# Fitting a minibinder to a nuclear transport factor 2 family protein

The target, a nuclear transport factor 2 family protein from an unclassified Roseovarius, poses a problem of mixed chemistry. Hydrophobic strand residues lie near basic side chains, amides and exposed backbone, so a binder must cover nonpolar surface without stranding polar groups. All structures and binding outcomes here are computed, and none are measured.

Target sequence: MSEDDFTEDMLNDMLSAFNEHDLDRVMSYFAEDAVMIAPAGNNQAGTPIKGREAIASAFSNRFSQQPDVAWNEAVSFLSGNRAYTSWRVQTPSAGIDIKGCDVWTFRNGKVVEKDVYYKG

Starting 90-residue minibinder: SGYFEGYDSEPIREFMRHVVKVIGGMSYEERAEFVAALFSNLEVFEEVIKPLPPETQEEAREMRREVAASEHQLGPKELLEEVEEYVRSH

A model of the two together, with the target as the first chain:
């Protein structure tokens, strides 16, 4: 098996881990130097969250504050070291129901970039 | 450079000032938990905005949806500090 392989099964397991709010399993897929790019306010390019620890903190905050959050209707396409996942994120208690997607970049079987877009 | 920097309309300023007024008598921990609840609990948020003008309510709802849906989630104390900083600078 190539050390470059991030497989469809791994991607599906990671998405399952997000929906289980299993922070340790989610983060097991992230490289130490991973970057997540997510909108914060009016930043057109999104604000980078740099490093596995900072990314874990953001996910932990989401799971703690939104215990009913789920990414539903997920559909993924994986090609080489890139992937695209569309989803509908729903948090009924918070009144959240929005479609979006992630553009993933992998290296050596780990996520090195998660670039987040919301349907707007 | 603030978390809320892109939200710069008079309705949003009115909403944020209202939030700071509502929490004005609470301890630091209570203020942080209350502000976090505004973004994580729809019922709490809707009760808080009831006295505000309709336009302000609608703009606050839009901002809240964007913040609550974001993958860039702050913890309660960080969120409180960003709200209070917003009011000081706007």
């Amino acid at each position: 098996m190539s050390e470059d392989d991030f497989t469809e099964d791994m991607l599906n397991d990671m998405l399952s881990a997000f929906n289980e709010h299993d922070l340790d399993r989610v983060m097991s897929y992230f490289a130490e130097d991973a970057v997540m790019i997510a909108p914060a306010g009016n930043n057109q390019a999104g604000t980078p969250i740099k490093g596995r620890e900072a990314i874990a903190s953001a996910f932990s905050n989401r799971f703690s504050q939104q215990p009913d959050v789920a990414w539903n209707e997920a559909v993924s396409f994986l090609s080489g070291n890139r992937a695209y996942t569309s989803w509908r994120v729903q948090t009924p208690s918070a009144g959240i129901d929005i479609k979006g997607c992630d553009v993933w970049t992998f290296r050596n079987g780990k996520v090195v970039e998660k670039d987040v877009y919301y349907k707007g | 450079s603030g978390y809320f920097e892109g939200y710069d309309s008079e309705p949003i300023r009115e909403f944020m000032r209202h939030v700071v007024k509502v929490i004005g008598g609470m301890s630091y921990e209570e203020r942080a938990e209350f502000v976090a609840a505004l973004f994580s609990n729809l019922e709490v948020f809707e009760e808080v905005i009831k006295p505000l003008p309709p336009e302000t309510q609608e703009e606050a709802r839009e901002m809240r949806r964007e913040v609550a849906a974001s993958e860039h989630q702050l913890g309660p104390k960080e969120l409180l500090e960003e709200v209070e900083e917003y009011v000081r600078s706007h």

Each round makes one mutation in the binder and compares the variant with the parent sequence, the best design up to that point.

## Round 1: A68K

Binder A68, in helix 4, rests against target I96 and hydrogen-bonds through its backbone to target Q66. The A68K variant is predicted to bind much more weakly than the parent sequence. It has no reliable placement on the target, perhaps because lysine needs more room than alanine.

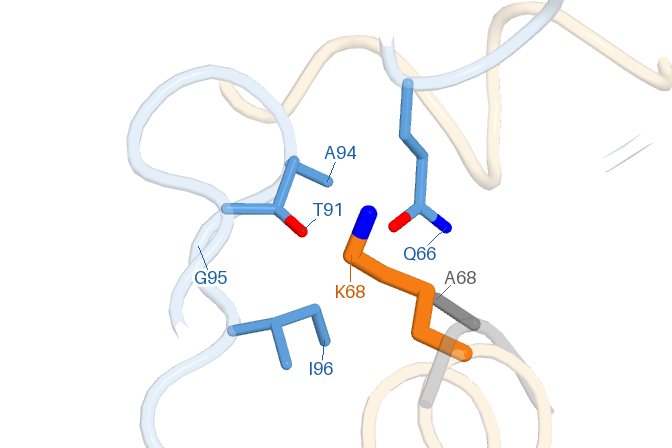
A68K overlaid on the parent's pose near target Q66, A94 and I96, with the old side chain gray, the new one orange and target residues blue. In every panel, a dashed line is a polar contact in that particular model; the text follows the consensus of the predictions, so the two can differ.

## Round 2: E71L

Binder loop residue E71 forms salt bridges with target R62 and K114, contacts M36 and V116, and bonds through its backbone to Y118. As modelled, the E71L variant binds far worse. The binder shifts, and leucine finds no lasting contact. Nonpolar bulk apparently cannot replace a carboxylate among these polar partners.

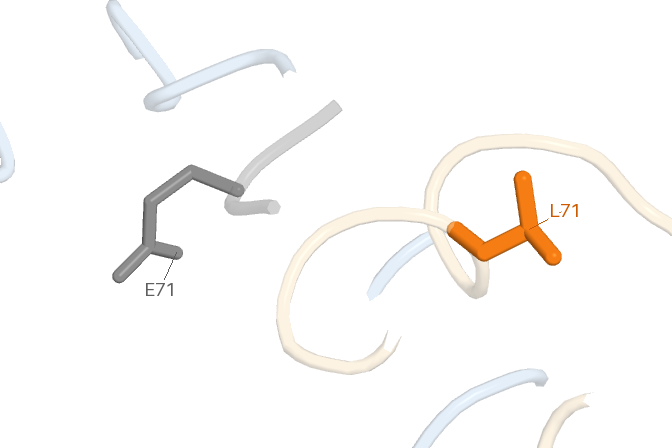
E71L, with the old binder overlaid on the new pose and no target residue close enough to draw.

## Round 3: A69R

Binder A69, in helix 4, touches target I96 and makes backbone hydrogen bonds to R62 and Y118. For A69R, the predicted affinity improves. Arginine lies against target I96, I98 and Y118, keeps the Y118 bond and reaches the backbone of G120. Its long stem likely covers hydrophobic surface while its tip finds a polar partner. A69R enters the parent sequence.

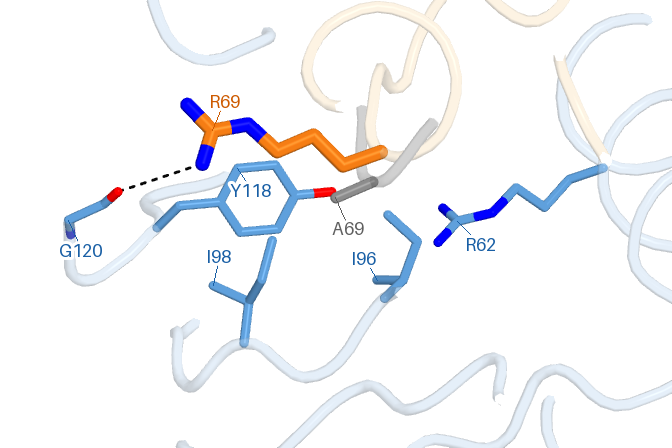
A69R with target R62, I96, I98, Y118 and G120.

## Round 4: E66D

Binder E66, in helix 4, only grazes target G41 and N42. With E66D introduced, the computed affinity holds steady. The shorter acid makes no persistent contact, suggesting that the original contributes little. The parent keeps E66.

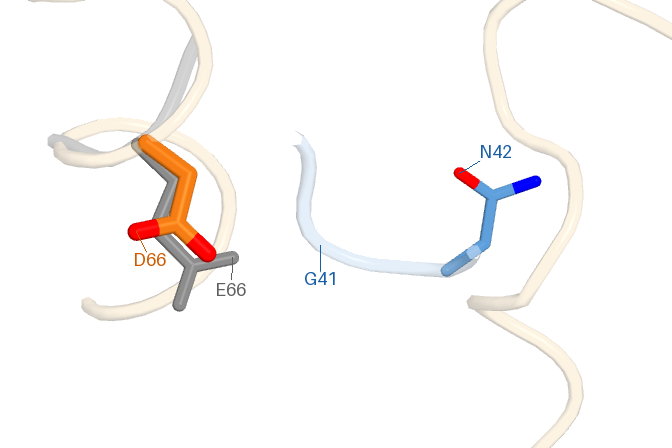
E66D beside target G41 and N42.

## Round 5: A36Y

Binder A36, in helix 2, brushes target Q65. In simulations, A36Y binds far less favorably than the parent sequence. The complex has no dependable arrangement, and an aromatic ring may be too large for this spot.

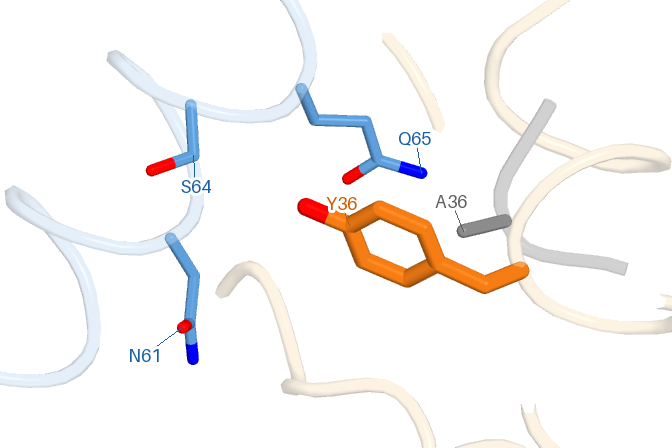
A36Y near target N61, S64 and Q65.

## Round 6: E71L

In the A69R parent, binder E71 contacts target M36, A38 and V116, pairs with R62 and hydrogen-bonds to Y118. Here E71L is expected to bind much more weakly. The pose moves, leucine merely skims target Q65, and binder A68 and Q73 lose backbone bonds. Glutamate seems to hold the surrounding segment in register.

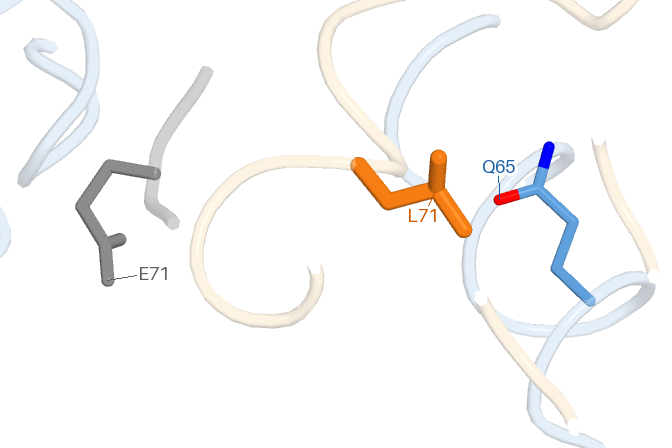
E71L near target Q65, with the old binder overlaid on the new pose.

## Round 7: A68Q

Binder A68 still meets target I96 and bonds through its backbone to Q66. The A68Q variant is predicted to bind far worse. Glutamine keeps both interactions and adds a side-chain hydrogen bond to target Q66, so the contacts do not explain the loss.

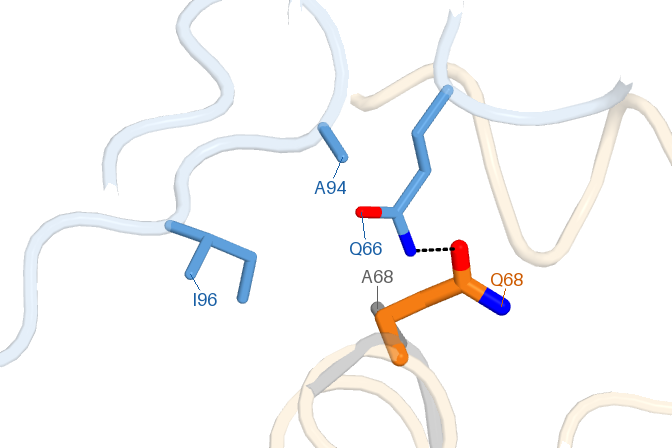
A68Q with target Q66, A94 and I96.

## Round 8: E71R

Binder E71 has target R62 and Y118 as its polar partners. For E71R, the predicted affinity declines sharply. No credible docking emerges, plausibly because a long cation replaces the acid beside the target's own arginine.

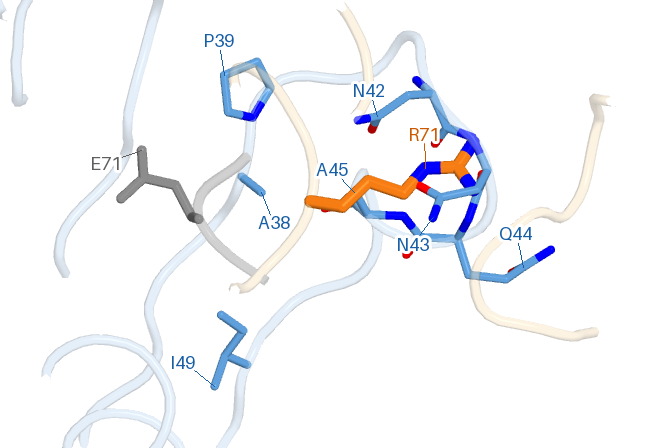
E71R overlaid on the parent's pose near target A38, P39, N42 and I49.

## Round 9: L74H

Binder loop residue L74 has only glancing contact with target N61. With L74H introduced, the modelled affinity falls steeply. Histidine makes a backbone hydrogen bond to target Q65, which does not account for the decline.

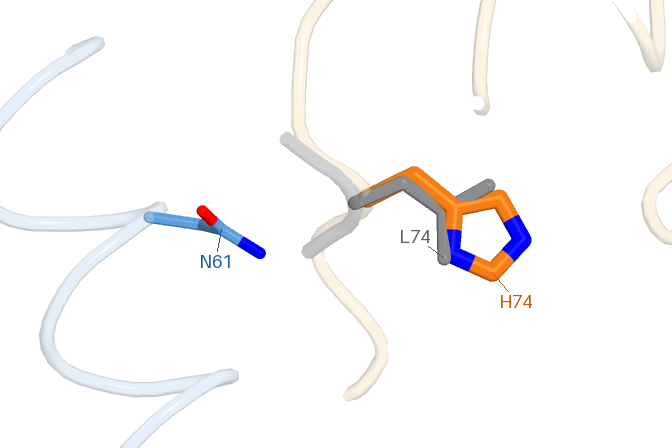
L74H beside target N61.

## Round 10: R69D

Binder R69 spans target I96, I98 and Y118 and bonds to the backbone of G120. In simulations, R69D binds far less favorably. Its position on the target becomes uncertain. Aspartate likely lacks the reach and brings charge too close to the hydrophobic patch.

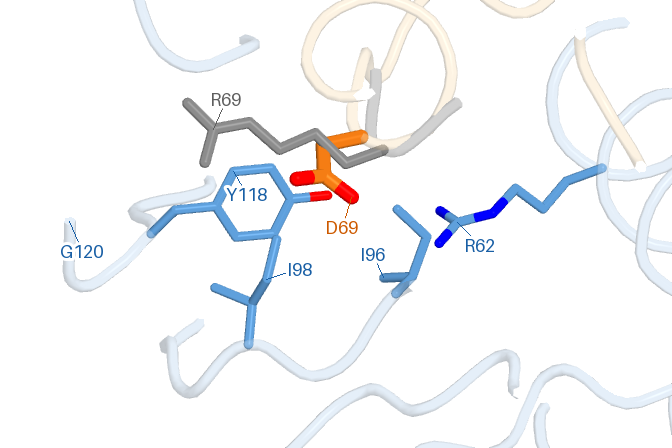
R69D overlaid on the parent's pose near target I96, I98, Y118 and G120.

## Round 11: S40N

Binder S40, in helix 2, leans against target Q65. The S40N variant is predicted to show stronger binding than the parent sequence. Asparagine contacts both target Q65 and Q66 and hydrogen-bonds to Q66, so the slightly longer amide seems to suit these glutamines. Elsewhere, binder H72 gains target T47, while binder E71 loses target M36. S40N joins A69R in the parent.

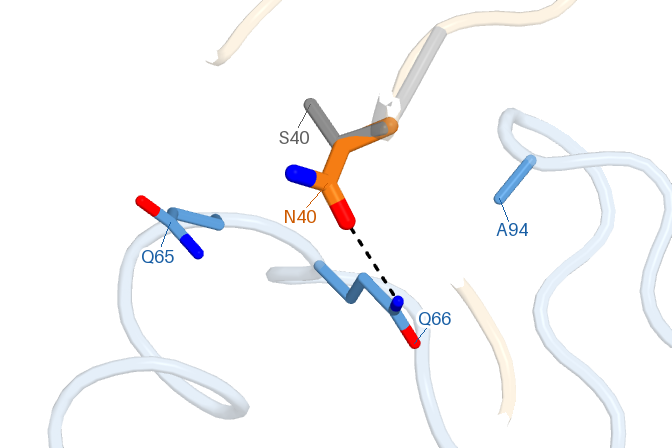
S40N with target Q65, Q66 and A94.

## Round 12: E71I

Binder E71 now contacts target A38 and V116 and hydrogen-bonds to Y118. As modelled, the E71I variant binds worse. The binder shifts, isoleucine holds no stable contact, and binder R69 leaves target I98. Glutamate's polar end appears to matter even without a modelled salt bridge.

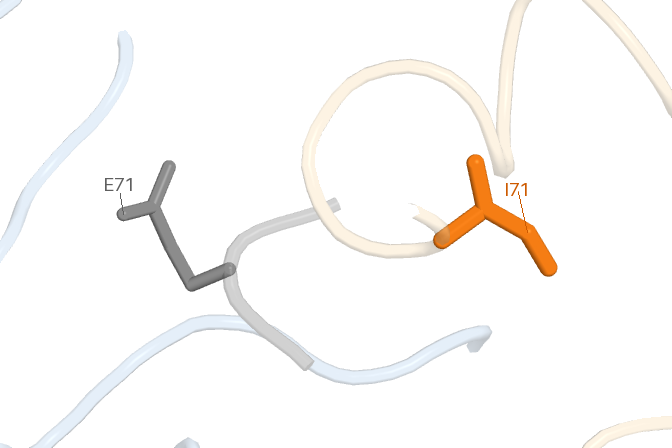
E71I, with the old binder overlaid on the new pose and no target residue close enough to draw.

## Round 13: A68L

Binder A68 retains its contacts with target I96 and Q66. For A68L, the predicted affinity declines. Leucine touches I96 but loses the Q66 backbone bond. Binder R69 gains a bond to target G120 while losing its Y118 bond, and binder N40 loses packing against Q66. Added bulk may be displacing the neighbors.

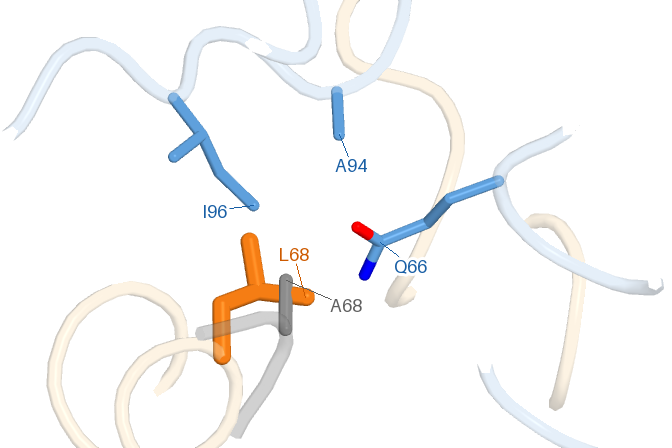
A68L with target Q66, A94 and I96.

## Round 14: E5Q

Binder loop residue E5 lightly touches target N43. With E5Q introduced, the computed affinity is about unchanged. Glutamine makes the same faint contact, so the charge seems unimportant here. The parent keeps E5.

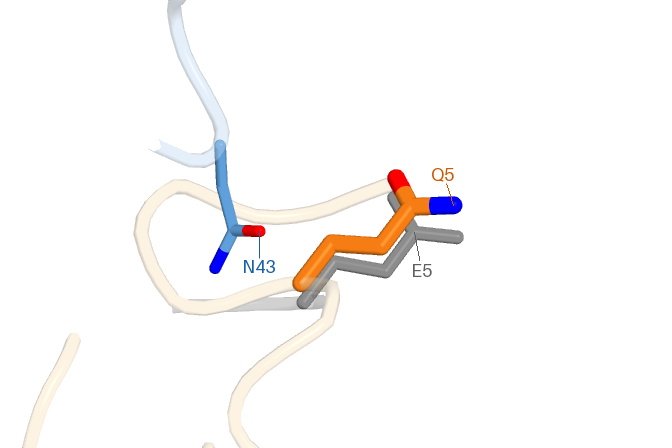
E5Q beside target N43.

## Round 15: L74H

In the current parent, binder L74 makes a backbone hydrogen bond to target Q65. In simulations, L74H binds far less favorably. That bond survives, while binder Y3 loses its backbone bond to target N43. The contacts offer no clear cause for so large a drop.

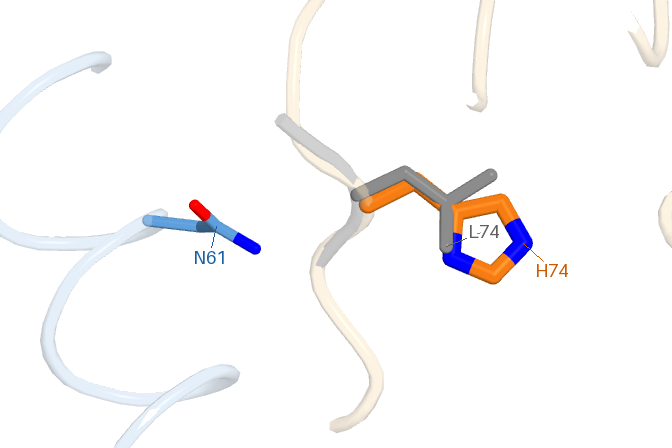
L74H near target N61.

## Round 16: A68V

Binder A68 sets its methyl group against target I96, with its backbone bonded to Q66. The A68V variant is expected to bind more weakly. Valine preserves both interactions, but binder N40 again loses packing against target Q66. Even modest branching may crowd this junction.

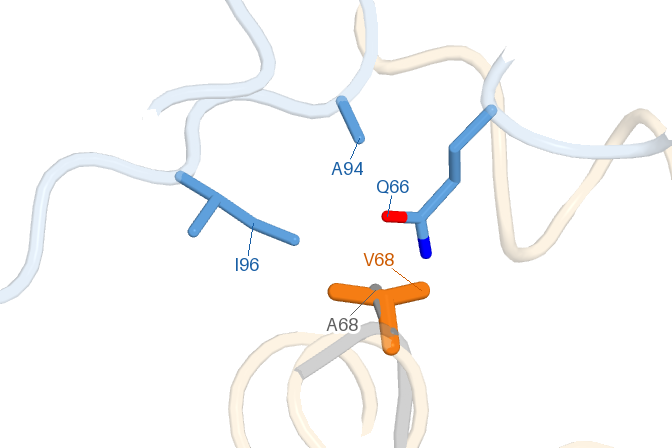
A68V with target Q66, A94 and I96.

## Round 17: E66W

Binder E66 sits at the fringe of target G41 and N42. The E66W variant is predicted to bind far worse. No trustworthy bound arrangement is found. A position that accepts a smaller acid may still lack room for an indole.

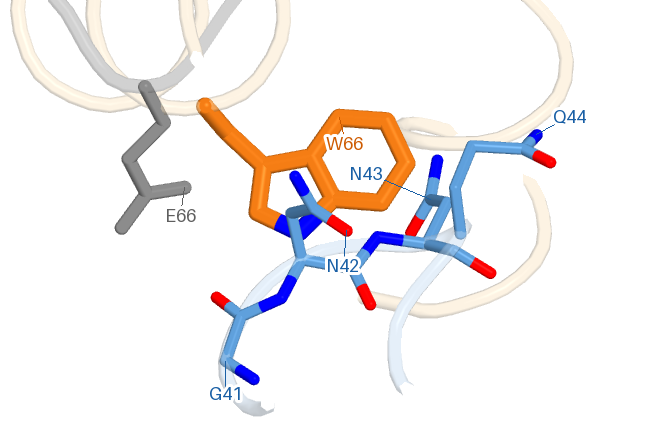
E66W overlaid on the parent's pose near target G41, N42, N43 and Q44.

## Round 18: R64E

Binder R64, in helix 4, hydrogen-bonds to the backbone of target A94. For R64E, the predicted affinity declines sharply. The binder has no well-defined placement, likely because glutamate cannot donate a hydrogen bond to a backbone carbonyl as arginine can.

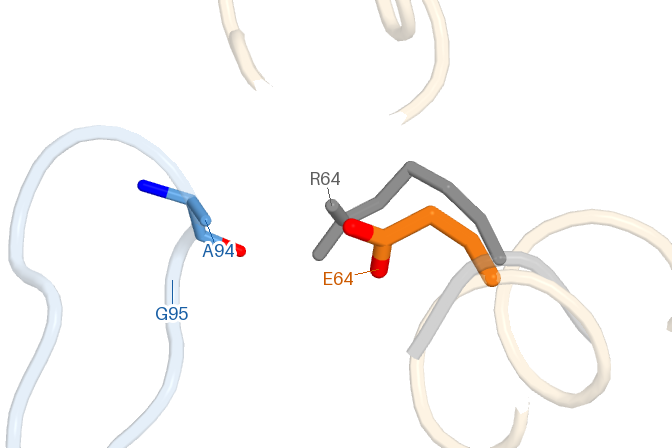
R64E overlaid on the parent's pose near target A94 and G95.

## Round 19: A68Q

Binder A68 contacts target I96 and Q66, now with binder N40 also engaging Q66. With A68Q introduced, the modelled affinity falls. Glutamine touches I96 and bonds to the backbone of target A94, but the Q66 bond disappears. Binder N40 loses packing against Q66, and binder R69 loses its bond to target Y118. The new bond may not repay these disturbances.

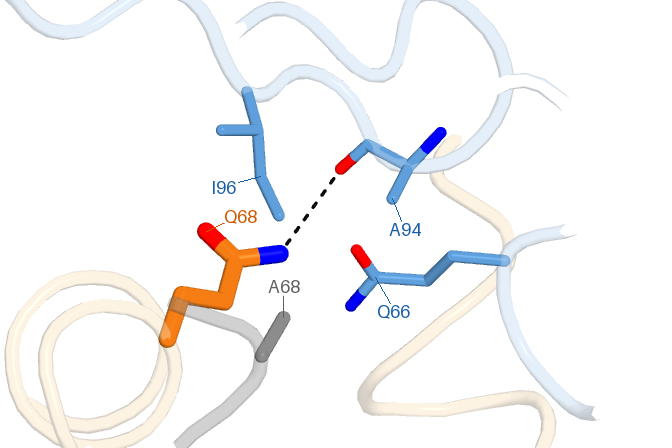
A68Q near target Q66, A94 and I96.

## What this target wants

The best design carries S40N+A69R. It is predicted to bind better than the starting design, with a confidently modelled interface.

Final sequence: SGYFEGYDSEPIREFMRHVVKVIGGMSYEERAEFVAALFNNLEVFEEVIKPLPPETQEEAREMRREVARSEHQLGPKELLEEVEEYVRSH

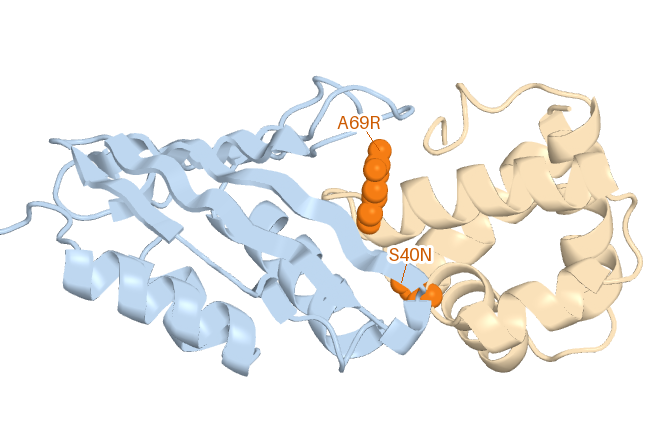
The final complex, with the target pale blue, the binder pale orange and the S40N and A69R side chains as orange spheres.

The predictions favor an interface built on binder helix 4 and the following loop. Position 69 suits a long arginine lying across target I98 and Y118. Position 71 favors glutamate, which contacts target A38 and V116 and hydrogen-bonds to Y118. Position 68 prefers a small alanine against target I96, and position 64 an arginine that can donate to the backbone of target A94. In helix 2, asparagine at 40 suits target Q65 and Q66. Leucine is preferred to histidine at 74, for unclear reasons. Binder Y3, Y7, L42, S70, H72 and Q73 also contact the target, but their preferences are untested.

The predictions argue against enlarging position 68, placing hydrophobic or positive residues at 71, putting acids at 64 or 69, and adding large aromatics at 36 or 66. Conservative changes at binder positions 5 and 66 appear neutral. An added hydrogen bond looks useful only when the side chain making it fits without unsettling its neighbors.